# Reading a nanobody interface on an OmpA family protein

A leucine at the end of a helix, with a methionine close by, marked the centre of a greasy patch on the target, an OmpA family protein from Ornithobacterium rhinotracheale. The binder was a 119-residue nanobody, numbered sequentially along its chain. Everything said here about binding comes from computed structures and outcomes, with nothing measured.

Target sequence: MKLGGYTDNAGSQEVNQPLSNERAQTAMKTMVSLGLKKDRVSAEGYGAAHFVCATNDTPACMAQNRRVDLRVVEK

Starting nanobody: QVQLQESGGGLVQAGGSLRLSCAASGITISSYFMAWYRQTPGKQRERIAIIINPSITIYVDSVKGRFTISRDDAKNTMYLQMNSLIPEDTAVYYCNLLRLGADGPEEFWGRGTQVTVSS

Initially, binder Phe33 (CDR1), Ile50 (CDR2) and Leu98 (CDR3) surrounded that leucine, target Leu34, while framework Arg47 hydrogen-bonded to the backbone of target Ser33 and Leu34. Binder Ile52 and Ile58 covered target Leu36, and CDR3 followed the helix toward target Arg23. All mutations were in the binder, and each mutant was compared with the parent sequence, the best design up to that point.

## S31N and N53T

S31N with N53T was predicted to improve binding, and both were carried forward. Binder position 31 in CDR1 made no lasting contact in either form, and Thr53 in CDR2 only grazed target Val72, as asparagine had. Threonine's methyl group might suit a valine neighbour, but the contacts did not explain the gain.

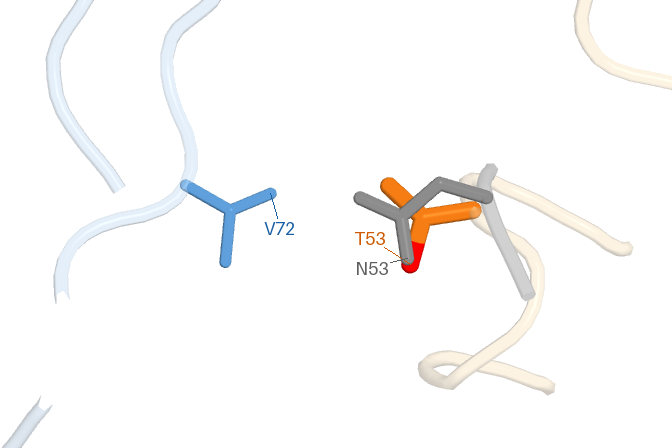
N53T beside target Val72, with the old side chain gray, the new one orange and the target blue. Throughout, dashed lines are the polar contacts of just the one model drawn; the text follows the consensus of the predictions, so the two can differ.

## F33M and A102M

With F33M and A102M, the modelled interface deteriorated. Binder Met33 kept the ring's contacts with target Met31 and Leu34 but missed Leu70. In CDR3, Met102 retained alanine's contacts with target Arg23 and Arg66 and added Tyr6, Leu19, Ser20 and Arg67, while binder Leu100 lost target Val68. The wider reach may not have repaid a looser hydrophobic centre.

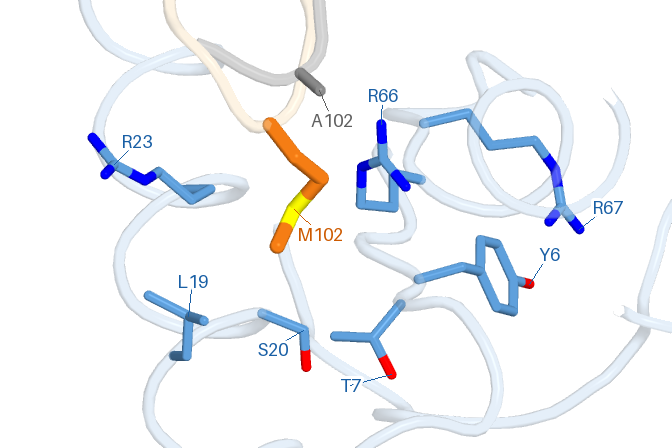
A102M among target Tyr6, Leu19, Ser20, Arg23, Arg66 and Arg67.

## L100F and A102V

The CDR3 pair L100F and A102V was expected to reduce affinity sharply. The mutant could not be placed reliably on the target. In the parent sequence, Leu100 nestled among target Ala27, Thr30, Met31 and Val68, so a rigid ring there, or branching at position 102, may have crowded the loop.

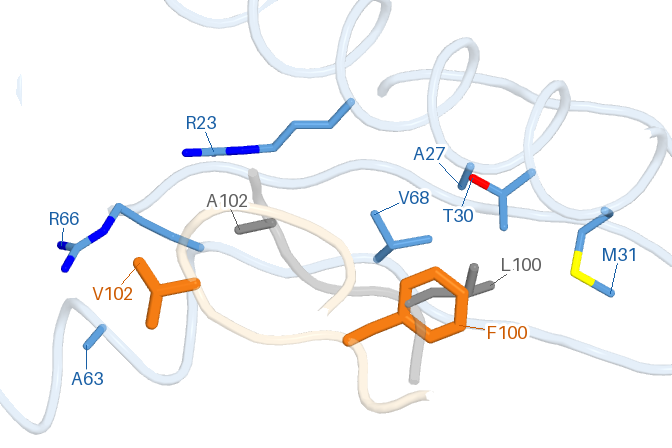
L100F and A102V overlaid on the parent's pose, near target Arg23, Ala27, Thr30, Met31, Arg66 and Val68.

## G101I and A102W

Combining G101I and A102W was predicted to impair binding. Binder Trp102 spread over the same target residues as methionine had, plus Thr7. However, Ile101 lost glycine's faint touch on target Val68, and binder Leu100 again left that valine. Bulk may have shifted CDR3; the extra contacts brought no net benefit.

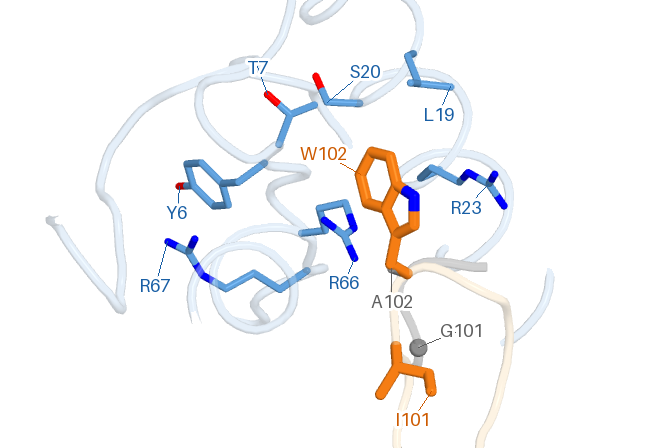
A102W and G101I, with target Tyr6, Thr7, Leu19, Ser20, Arg23, Arg66 and Arg67.

## F33V and G104S

The modelled interface deteriorated badly with F33V and G104S, leaving no dependable binding position. Valine was probably too short to span target Met31, Leu34 and Leu70 as binder Phe33 had. Serine could also have restricted CDR3, where Gly104 had skimmed target Thr26.

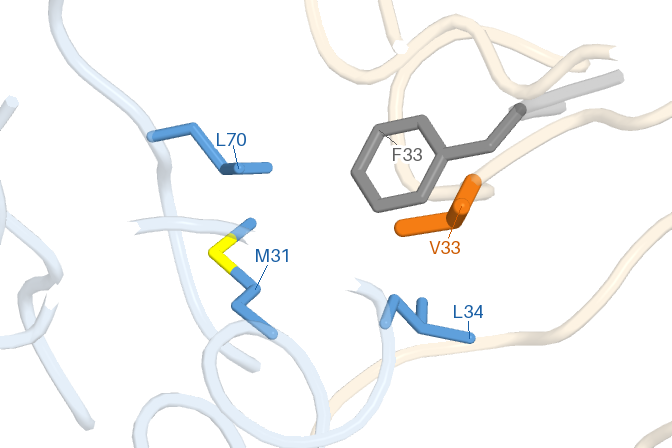
F33V with target Met31, Leu34 and Leu70.

## M34V and T57I

M34V in CDR1 and T57I in CDR2 were together expected to enhance affinity, and both joined the parent sequence. Neither position touched the target consistently, before or after. Valine and isoleucine favor strand conformations and might have steadied the neighbouring binder residues Phe33 and Ile58, although no contact change supported this.

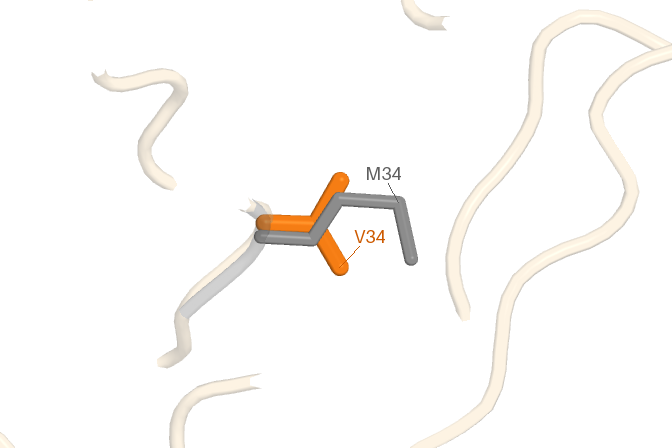
M34V, with no target residue near enough to draw.

## Y32N and E107H

Binding was predicted to be impaired by Y32N in CDR1 and E107H in CDR3. Neither position held a persistent contact, yet binder Phe33 lost target Leu34, and binder Arg47 lost its hydrogen bond to target Ser33. Binder Ile52 moved from target Leu36 to Leu34, with Ile56 taking up Leu36. The original residues may have supported the binding surface indirectly.

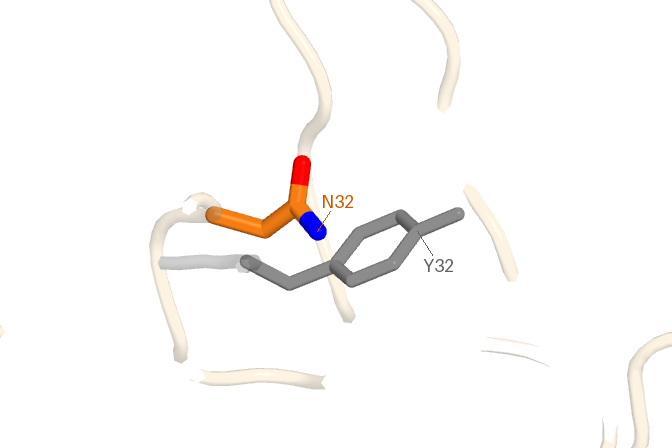
Y32N, with no target residue within drawing range.

## F33D and G101V

For F33D with G101V, the expected reduction in affinity was large. No trustworthy complex emerged. Replacing binder Phe33 with a charge facing target Met31, Leu34 and Leu70 was the likelier cause, since burying a carboxylate without a partner is costly. The effect of valine in place of Gly101, near target Val68, could not be separated.

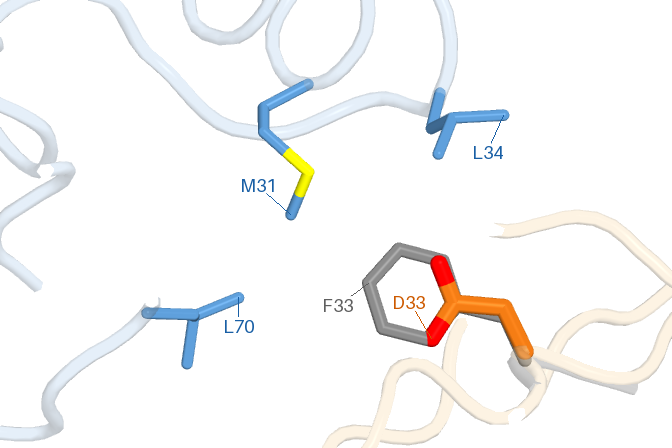
F33D superimposed on the parent's pose, facing target Met31, Leu34 and Leu70.

## I52V and G104A

I52V and G104A were predicted to impair binding. One carbon shorter, binder Val52 kept target Met31 but lost Leu36, suggesting that isoleucine's length was useful. Ala104 gave up glycine's light contact with target Thr26. Elsewhere, binder Thr53 gained target Val72 and binder Leu100 lost target Val68.

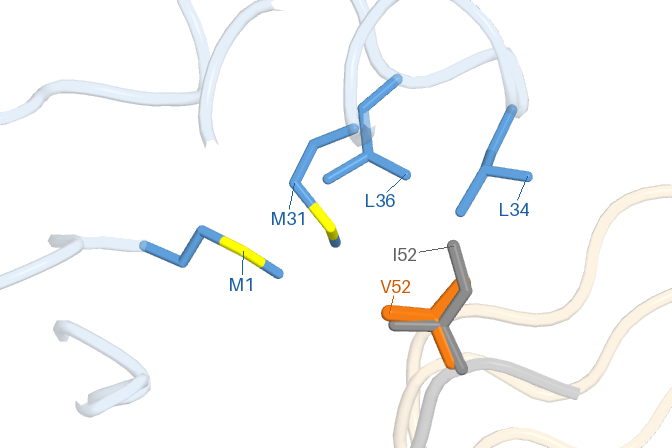
I52V among target Met1, Met31, Leu34 and Leu36.

## G101V and P105Y

With G101V and P105Y in CDR3, the modelled interface improved, and this mutant became the parent sequence. Binder Tyr105 rested against target Thr30, which proline had only brushed, plausibly because a broad ring covers more of the helix. Val101, like glycine, merely grazed target Val68. Binder Thr53 settled against target Val72, while Leu100 lost target Val68, so that contact was evidently dispensable.

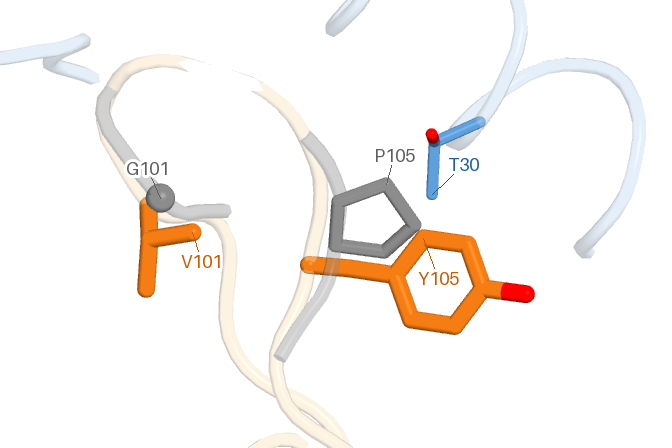
P105Y and G101V, with target Thr30.

## T53L and A102M

A large reduction in affinity was expected from T53L and A102M. Binder Leu53 traded target Val72 for Leu70, and Met102 reached only target Arg23 and Arg66, as alanine already did. Binder Asp103, which in this parent sequence formed a salt bridge with target Arg23, lost it. The longer neighbour may have disturbed that charge pair.

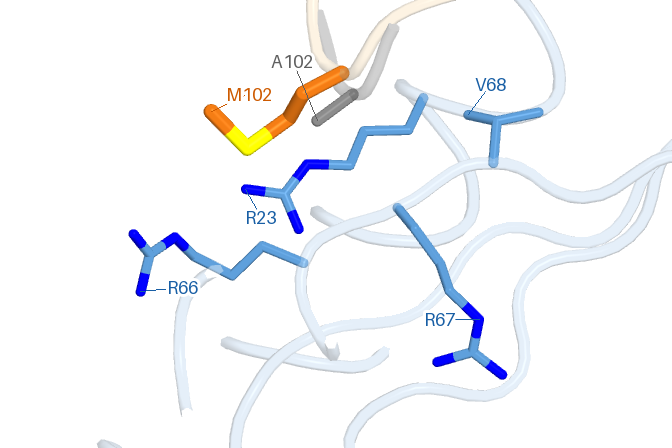
A102M near target Arg23, Arg66, Arg67 and Val68.

## L98V and G104A

L98V with G104A was predicted to impair binding severely. The shorter Val98 scarcely reached target Leu34, and Ala104 again lost target Thr26. Binder Ile52, Leu100 and Ala102 also let go of target Leu36, Ala27 and Arg23, respectively. Either a gap at the centre or a stiffer CDR3 could have caused this widespread loosening.

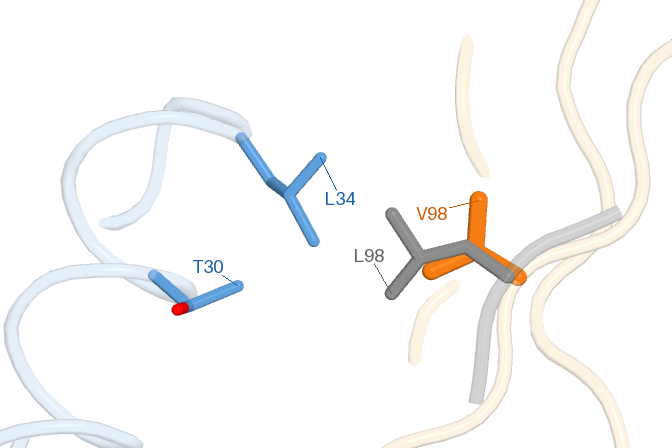
L98V beside target Thr30 and Leu34.

## D103G and Y105I

The modelled interface deteriorated after D103G and Y105I. Without a carboxylate, binder Gly103 could form no salt bridge and only brushed target Arg23 and Thr26. Ile105 made weaker contact with target Thr30 than tyrosine had. Either loss could have loosened CDR3's hold on the helix.

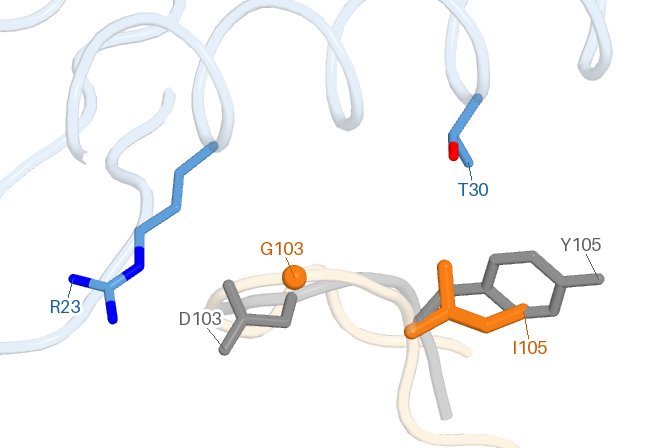
D103G and Y105I with target Arg23 and Thr30.

## T53V and G104Y

Affinity was expected to be greatly reduced by T53V and G104Y. Binder Val53, similar in shape to threonine, kept target Val72. Tyr104 found no stable partner in place of target Thr26, and binder Leu100 lost target Ala27. Suspicion therefore fell on position 104, where the loop may have needed glycine's flexibility.

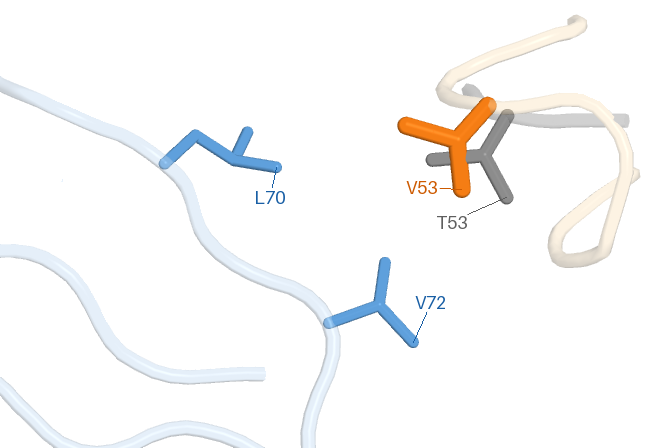
T53V near target Leu70 and Val72.

## I50P and L98M

I50P and L98M were predicted to impair binding substantially. Binder Met98 kept target Leu34 and added Thr30, but Pro50 had little of isoleucine's contact with that leucine. Binder Ile52 shifted from target Leu36 to Leu34, and Thr53 left target Val72. Proline, lacking a backbone hydrogen-bond donor, may have distorted the strand leading into CDR2.

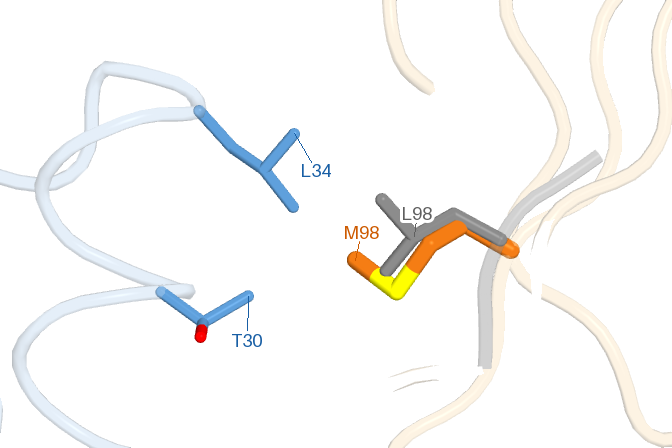
L98M beside target Thr30 and Leu34.

## L100Y and D103Q

L100Y with D103Q made the modelled interface deteriorate drastically, and no convincing placement remained. As with phenylalanine, a ring may have been too bulky for binder Leu100's niche among target Ala27, Thr30 and Met31. Neutral Gln103 also lacked the charge that had paired aspartate with target Arg23.

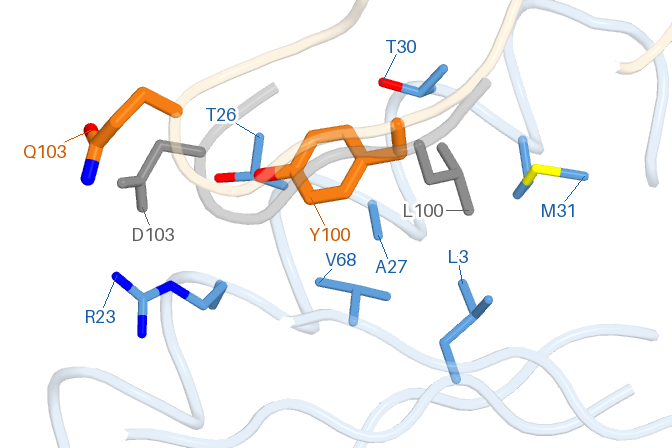
L100Y and D103Q laid over the parent's pose, with target Arg23, Thr26, Ala27, Thr30, Met31 and Val68.

## V34M and V101G

The reversions V34M and V101G were expected to reduce affinity markedly. The contacts offered no explanation: binder position 34 stayed clear of the target, and position 101 still grazed target Val68. At least one of these valines apparently mattered, perhaps by shaping its loop.

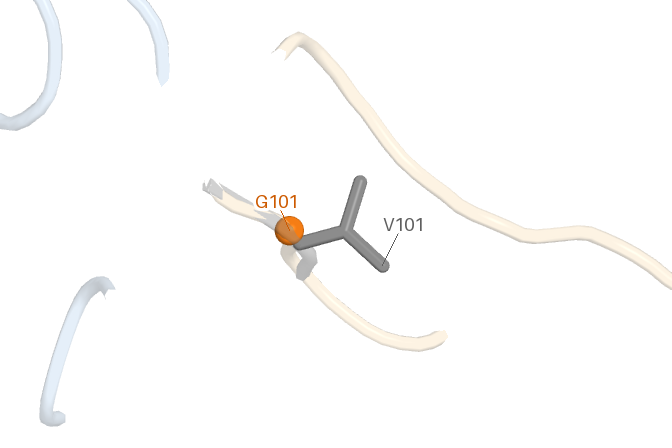
V101G, with no target residue close enough to show.

## The final design and what the target wants

The best design carried S31N, M34V, N53T, T57I, G101V and P105Y. It was predicted to bind far better than the starting nanobody, with moderate confidence in the modelled interface.

Final sequence: QVQLQESGGGLVQAGGSLRLSCAASGITISNYFVAWYRQTPGKQRERIAIIITPSIIIYVDSVKGRFTISRDDAKNTMYLQMNSLIPEDTAVYYCNLLRLVADGYEEFWGRGTQVTVSS

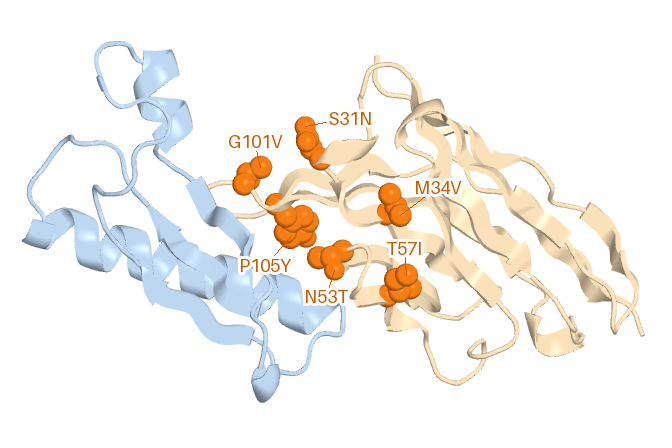
The final complex, with the target pale blue, the binder pale orange and side chains differing from the start as orange spheres.

Because mutations came in pairs, preferences at single positions remained inferences. The predictions favored a close-fitting hydrophobic cover for target Met31, Leu34, Leu36 and Leu70: an aromatic ring at binder position 33, isoleucines at 50 and 52, and leucines at 98 and 100. Binder Ile58 and the backbone-binding Arg47 completed this surface but were never varied.

Around the rim, they favored binder Thr53 against target Val72, a tyrosine at 105 over target Thr30, and an acidic residue at 103 for target Arg23, flanked by small Ala102 and Gly104. Binder Val34 and Val101 were worth keeping together despite making little or no contact.

The predictions argued against shortening the central hydrophobic side chains, and against a charge at binder position 33, proline at 50, rings at 100, or extra bulk at 102 and 104. Touching more of the target was not enough when the existing fit was disturbed.